# Tuning a minibinder against an Ig-like domain-containing protein

Our target is an Ig-like domain-containing protein from Actinomycetota.

Here is its sequence: MGGFVLPVWSCASAPHYPEALMEIIAALFIDEINMRQVAGPATHIDLTGVQFSAAAPTPLPLTWAPHLVVLIRNPENGPEAGVLEVVYKRDGEQIARNVQPLSTPQGKFDYRLVRGEIDFEEYGTIEAECRIGTDGHIVTVPYTLLPPEAE

And here is our starting minibinder: SNEVKFTKEDMATLLKYIIAKKGRPPTEEDVDKALKEMFQVLNKKDKKRFLRLAIRYAKFNLKKNKKLAARISDESVKLILKRFKEWFAGL

A model of the two together, with the target as the first chain:
Amino acid sequence: MGGFVLPVWSCASAPHYPEALMEIIAALFIDEINMRQVAGPATHIDLTGVQFSAAAPTPLPLTWAPHLVVLIRNPENGPEAGVLEVVYKRDGEQIARNVQPLSTPQGKFDYRLVRGEIDFEEYGTIEAECRIGTDGHIVTVPYTLLPPEAE
Amino acid sequence: SNEVKFTKEDMATLLKYIIAKKGRPPTEEDVDKALKEMFQVLNKKDKKRFLRLAIRYAKFNLKKNKKLAARISDESVKLILKRFKEWFAGL
């Protein structure tokens, strides 16, 4: 059986470590993500239009995919693979779900851009519940769809 | 709807994990680890859909993507495809 974690720690005298998990550092609704090279061998991430709400681009009904960025850390002793699940809810009821594989290397950071299409039949607030694996901590991100702007 | 949608990026991520092992070819265990992670959150219907797309994507990339083909031997590709098909048959 090939597990995502070694089936036993390597030696009886070694300290016992809790099973490490990939972690969600932050999850944000945004307009745009851009990678920018900076001085030194480094890349910075620019997030534009971090938002809690937006006016609908057209009247309802509307199928729309607000952009959700999820920032991820895999600890040094983390799993070799992972799965990101995002469940979109309105008033506690699931209305959409996105599932993606993760290959973030151990000891590294990564991001995933989630474009889960949602059928909006009414305005108001939904919540994105983000989790890595079945045992991961849930990070909940609200998003409010507002009526279109008047002309 | 509650139906999970899978993309080419998802398949590319899955394959990258499986084939990007430094200093050695991929193994059945590499495939199994990747699939077990995905399958912990998928129902049987979504598992079948995921594997069909993974098989098609892997076959397509062998024929069309020189970058992928240059990084992996024919024997390793046959192993990955065979293991995907074995998982599919076991659903």

Every structure and every verdict on binding here comes from computation rather than experiment.

## Around the target's Arg97 and Val99

We begin in the binder's third helix, with aspartate 46 to glutamate. This mutation is predicted to render the binder far more potent at binding the target. Both side chains form a salt bridge with target Arg97, but glutamate is one carbon longer, and binder Val4 now also rests against that arginine. The extra reach may let the charges pair more comfortably. This variant becomes the current lead.

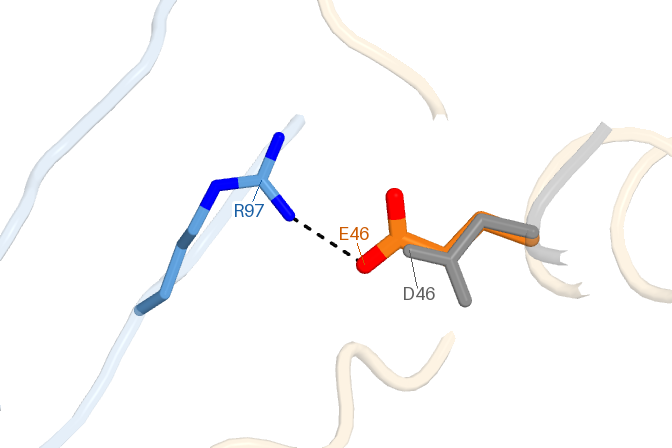
Aspartate 46 to glutamate beside target Arg97, with the old side chain in gray, the new one in orange and the target in blue. In every panel, a dashed line is a polar contact in that particular model; the text counts only contacts that most of the models share.

In the binder's opening loop, changing glutamate 3 to tryptophan decreases the predicted affinity. The glutamate has no lasting contact with the target, and the tryptophan only grazes target Arg97. Presumably the large ring finds too little surface to bury itself against. We keep the glutamate.

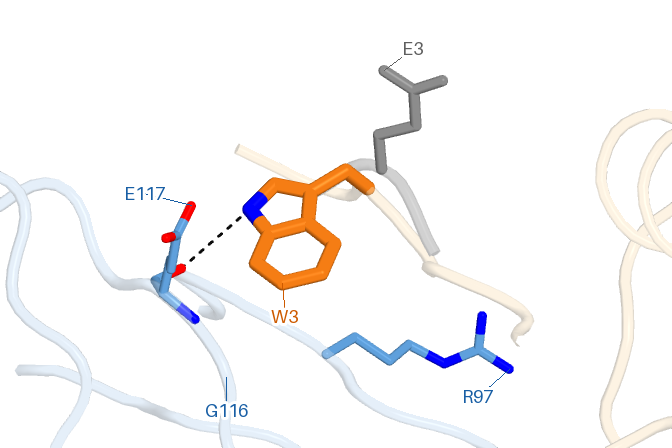
Glutamate 3 to tryptophan, with target Arg97, Gly116 and Glu117.

Now take serine 1 to valine together with valine 41 to tyrosine. Relative to the current lead, the pair is expected to make a much poorer binder. Position 1 gives up a faint touch on target Ile95 and Ala96. In the second helix, Tyr41 keeps valine's packing against target Val83, Glu85 and Val99 and its backbone hydrogen bond to Arg97. It also reaches target Gly133 and Thr134, hydrogen bonding to the latter's backbone.

But binder Gln40 loses its own bond to that backbone, and binder Glu37 leaves target Ala81. The ring may be displacing its neighbors, though we cannot separate the two mutations.

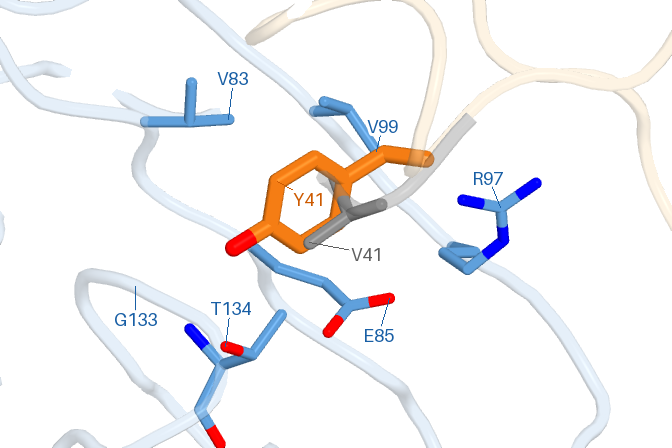
Valine 41 to tyrosine, with target Val83, Glu85, Arg97, Val99, Gly133 and Thr134.

Next door, in the loop after the second helix, comes leucine 42 to valine. Our calculations indicate that it strongly disfavors complex formation. Leucine lies against target Val99, whereas the variant cannot be placed reliably on the target. Valine is hydrophobic too, so I suspect leucine's length and shape matter.

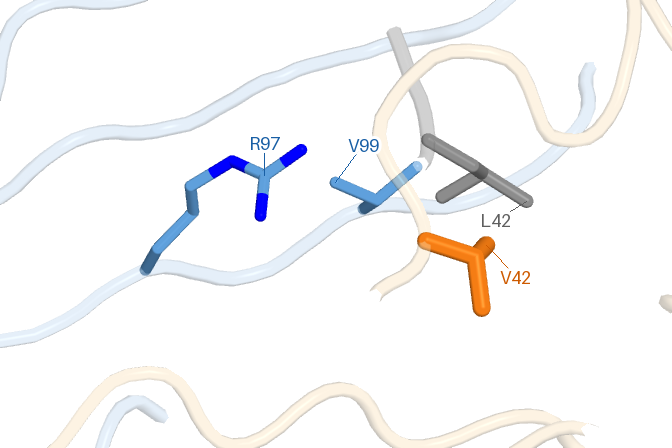
Leucine 42 to valine, with target Arg97 and Val99.

Introduced alone into the current lead, valine 41 to phenylalanine produces a loss in predicted binding. The ring retains valine's contacts and adds target Gly133 and Thr134, while binder Met38 picks up target Val99. Those gains do not explain the loss. My reading is that a compact side chain fits this spot better than an aromatic one.

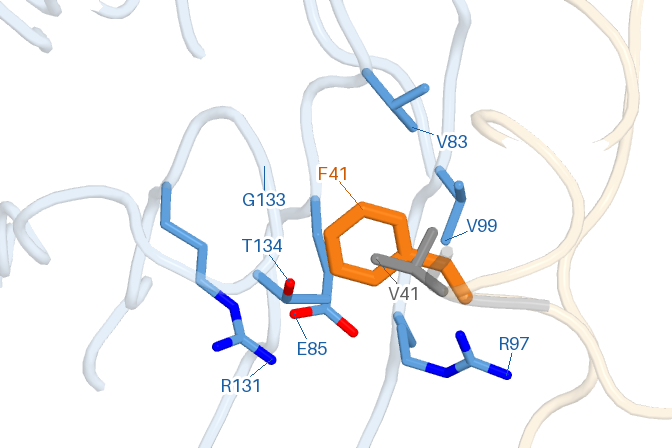
Valine 41 to phenylalanine, with target Val83, Glu85, Val99, Gly133 and Thr134 among the residues drawn.

The short version for glutamate 46 to lysine: likely much worse binding. Where glutamate pairs with target Arg97, lysine would bring one positive charge toward another, and no dependable model of the complex emerges. Trading attraction for repulsion is the natural explanation. Glu46 stays.

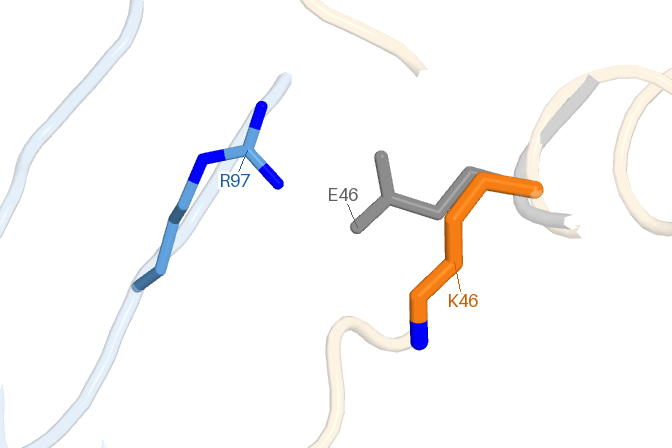
Glutamate 46 to lysine near target Arg97, with the variant laid onto the current lead's pose.

## Along the target's strands, by Pro101, Val83 and Arg97

Consider aspartate 10 to asparagine in the first helix, with glutamate 37 to threonine in the second. Together, the model suggests, they may render the binder more potent at binding. Position 10 still sits on target Pro101, and position 37 on target Ala81 and Gly82. Binder Met38 gains target Val99, while binder Gln40 loses a hydrogen bond to target Thr134 but keeps the one to its backbone.

Both mutations remove a negative charge beside uncharged target residues, which could make burial less costly. We cannot credit either alone, and both go into the current lead.

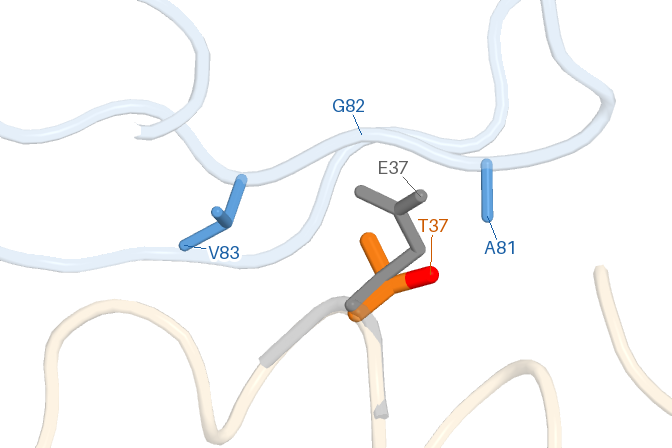
Glutamate 37 to threonine, with target Ala81, Gly82 and Val83.

Within this binder, changing valine 41 to histidine and leucine 42 to aspartate sharply decreases the computed affinity. Both original side chains cover target Val99, and without them we get no trustworthy bound arrangement. Polar groups probably suit that greasy patch poorly, although the blame cannot be divided.

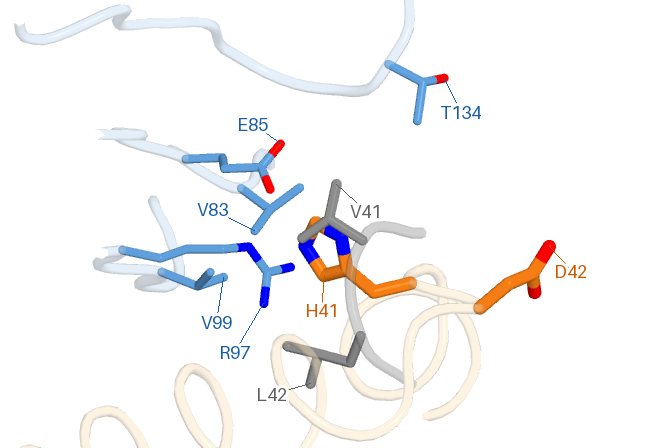
Valine 41 to histidine and leucine 42 to aspartate, overlaid on the current lead's pose, with target Val83, Glu85, Arg97, Val99 and Thr134.

Relative to the current lead, methionine 38 to valine makes a roughly equivalent binder in the prediction. From the second helix, methionine spans target Val83, Val99, Gln100 and Pro101, while valine reaches only Pro101. However, binder Gln40 gains packing and a hydrogen bond with target Thr134, which may compensate. With no clear advantage, we keep methionine.

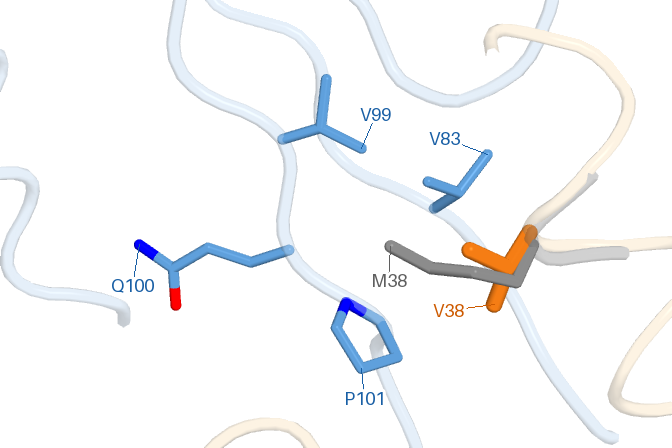
Methionine 38 to valine, with target Val83, Val99, Gln100 and Pro101.

For asparagine 10 to valine, our calculations indicate that complex formation is heavily disfavored. Valine keeps target Pro101 and adds Gln100, and binder Tyr17 gains target Ser103. But binder Asn2 loses its hydrogen bond to target Gln94, and binder Thr13 and Met38 come away from target Leu102 and Gln100, respectively. Valine branches close to the backbone and may shift how the helix sits.

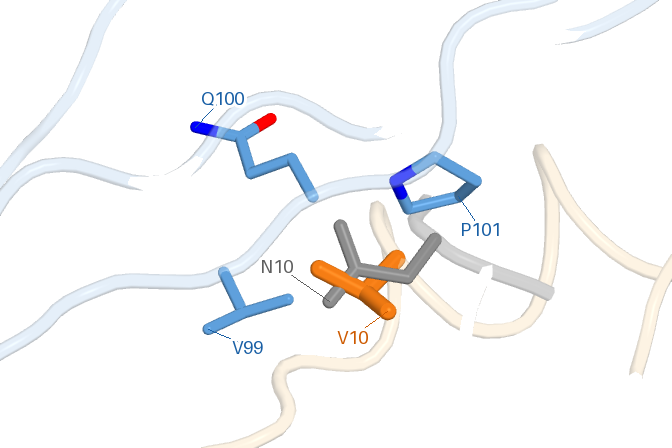
Asparagine 10 to valine, with target Val99, Gln100 and Pro101.

Introduced into the current lead, glutamate 46 to aspartate produces a loss in modelled binding. The salt bridge to target Arg97 survives, and binder Ser1 even gains a backbone hydrogen bond with target Ile95. The contacts alone do not account for the loss, but it agrees with our first variant: the longer acid seems to meet the arginine better.

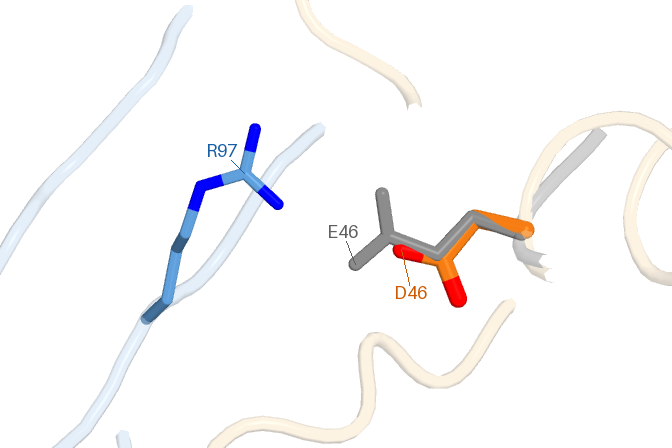
Glutamate 46 to aspartate, beside target Arg97.

## The binder's first helix and its loops

The short version for tyrosine 17 to isoleucine: likely better binding. In the first helix, tyrosine hydrogen bonds to target Glu80 and leans on Glu80 and Ala81. Isoleucine lets go of Glu80, keeps Ala81 and adds target Ser103. A hydrogen bond can be worth little when water offers an alternative, and the smaller side chain may simply settle in more neatly. Ile17 joins the current lead.

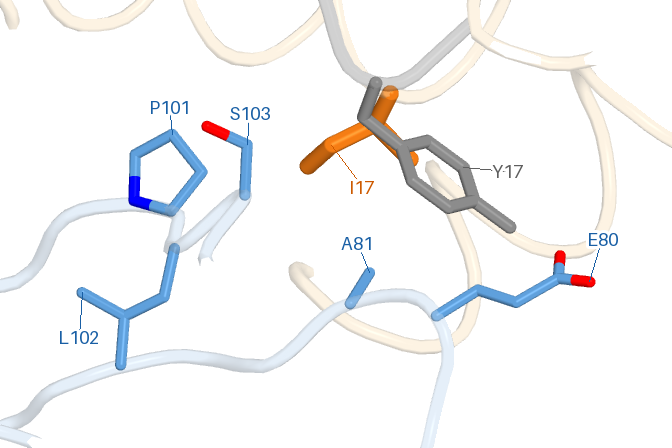
Tyrosine 17 to isoleucine, with target Glu80, Ala81, Pro101, Leu102 and Ser103.

Back in the opening loop, lysine 5 to tyrosine is predicted to leave the binder about equally potent at binding. Lysine only brushes target Glu117, and tyrosine finds no steady partner, so little seems to be lost or gained. The current lead stands.

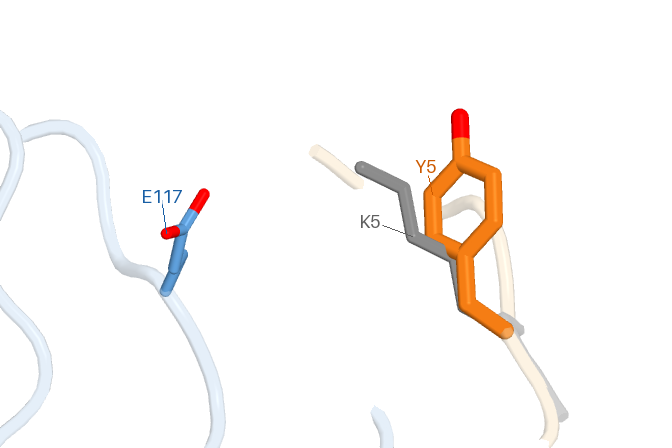
Lysine 5 to tyrosine, with target Glu117.

Changing the binder's leucine 42 to asparagine greatly decreases its expected affinity. Leucine's contact with target Val99 gives way to a complex whose arrangement is uncertain. Asparagine is similar in size but polar. Taken with the valine result, this suggests that the position needs both reach and hydrophobic character.

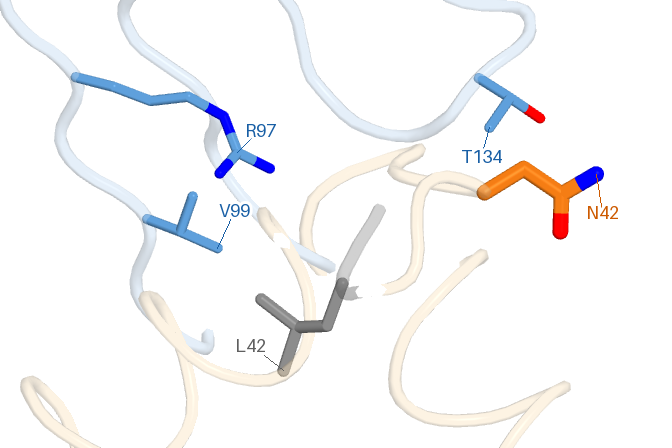
Leucine 42 to asparagine, superimposed on the current lead's pose, with target Arg97, Val99 and Thr134.

Now we have lysine 5 to arginine with leucine 14 to lysine. Relative to the current lead, these make a far poorer binder by our calculations. Arg5 turns a glancing contact into salt bridges with target Glu117 and Asp119. In the first helix, Lys14 presses on target Pro101, which leucine hardly reaches, and hydrogen bonds to the backbone of target Val99. Binder Asn2 and Ile17 gain contacts too.

Yet binder Asn10 and Thr13 both lose target Pro101, and Thr13 also loses target Leu102. The new polar contacts may not repay that lost packing, though we cannot say which mutation is responsible.

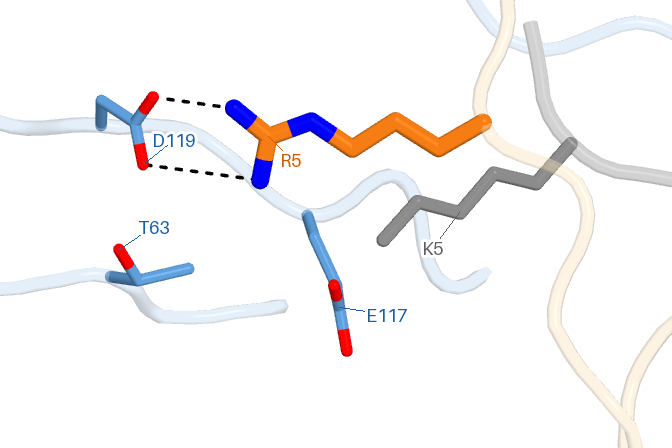
Lysine 5 to arginine, with target Thr63, Glu117 and Asp119.

Asparagine 10 to leucine, our calculations indicate, strongly disfavors complex formation. Leucine still meets target Pro101, but binder Thr13 slips off target Leu102 and Ser103, and binder Met38 off target Gln100. This echoes valine at the same position: a hydrophobic replacement appears to unsettle the surrounding packing.

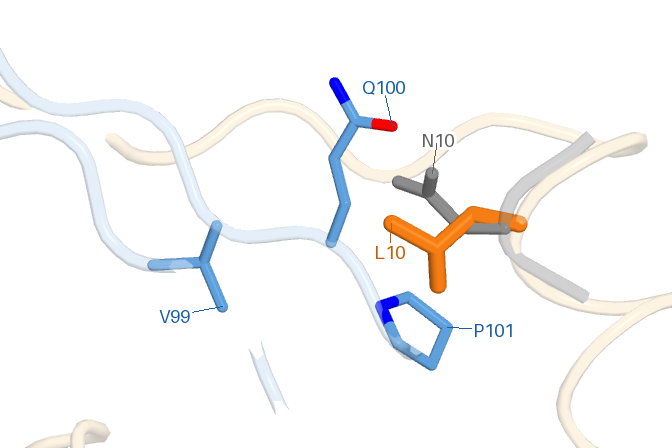
Asparagine 10 to leucine, with target Val99, Gln100 and Pro101.

## The binder's second helix

Introduced into the current lead, threonine 37 to tyrosine produces essentially no net change in predicted binding. Either side chain lies against target Ala81 and Gly82. Binder Gln40 trades its hydrogen bond to the backbone of target Thr134 for packing on that residue, and binder Val41 loses target Glu85. There seems to be room for a ring but no reward, so threonine stays.

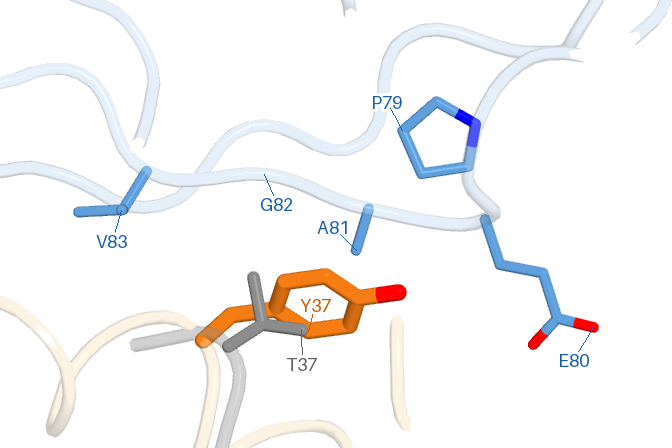
Threonine 37 to tyrosine, with the target stretch from Pro79 to Val83.

The short version for methionine 38 to phenylalanine with glutamine 40 to alanine: likely no real change in binding. Phenylalanine covers the same target residues as methionine. Alanine gives up glutamine's packing on target Val83 and its bond to the Thr134 backbone, merely skimming that threonine, and binder Thr13 loses target Ser103. The mutations could each be neutral or could cancel out. Neither is carried forward.

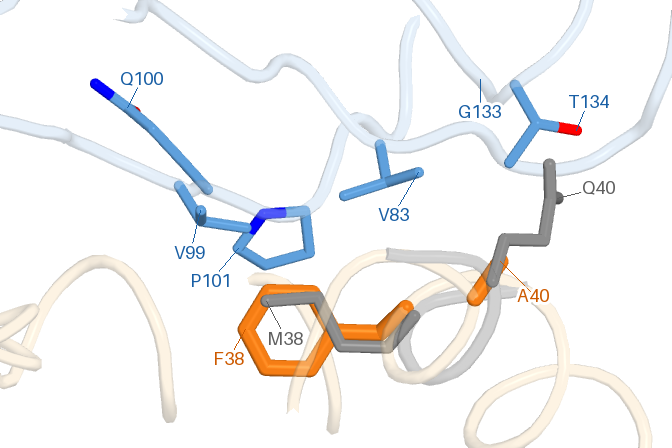
Methionine 38 to phenylalanine and glutamine 40 to alanine, with target Val83, Val99, Gln100, Pro101, Gly133 and Thr134.

## The whole interface

Our best design carries aspartate 10 to asparagine, tyrosine 17 to isoleucine, glutamate 37 to threonine and aspartate 46 to glutamate. It is predicted to bind far better than the start, and its interface is modelled with confidence.

Here is its sequence: SNEVKFTKENMATLLKIIIAKKGRPPTEEDVDKALKTMFQVLNKKEKKRFLRLAIRYAKFNLKKNKKLAARISDESVKLILKRFKEWFAGL

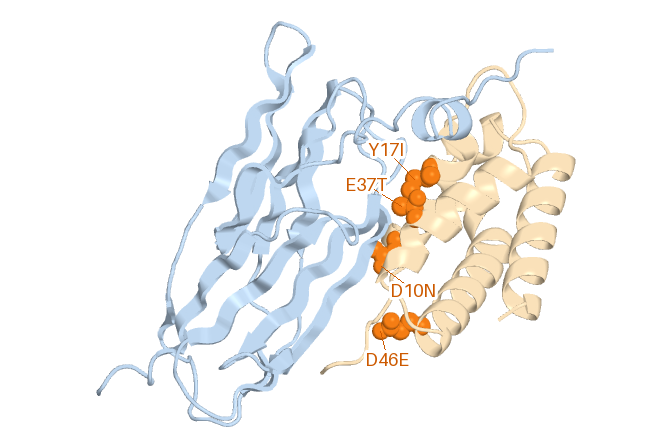
The final complex, with the target in pale blue, the binder in pale orange and the side chains that differ from the start as orange spheres.

So what does this target want? The predictions favor an acid at binder position 46 facing target Arg97, with glutamate ahead of aspartate. They favor hydrophobic cover over target Val99, from a compact valine at 41 and a leucine at 42, alongside binder Val4. On the first helix, they favor a small polar residue such as asparagine at 10, Thr13 seated against target Pro101 and Leu102, and isoleucine over tyrosine at 17. Binder positions 37 and 38 are more forgiving, accepting uncharged side chains of different sizes.

The predictions argue against a positive charge at 46, aromatic rings at 41, shorter or polar residues at 42, valine or leucine at 10, and tryptophan at 3. And when a mutation adds contacts, look at what its neighbors give up, because here a busier interface is often predicted to bind less well.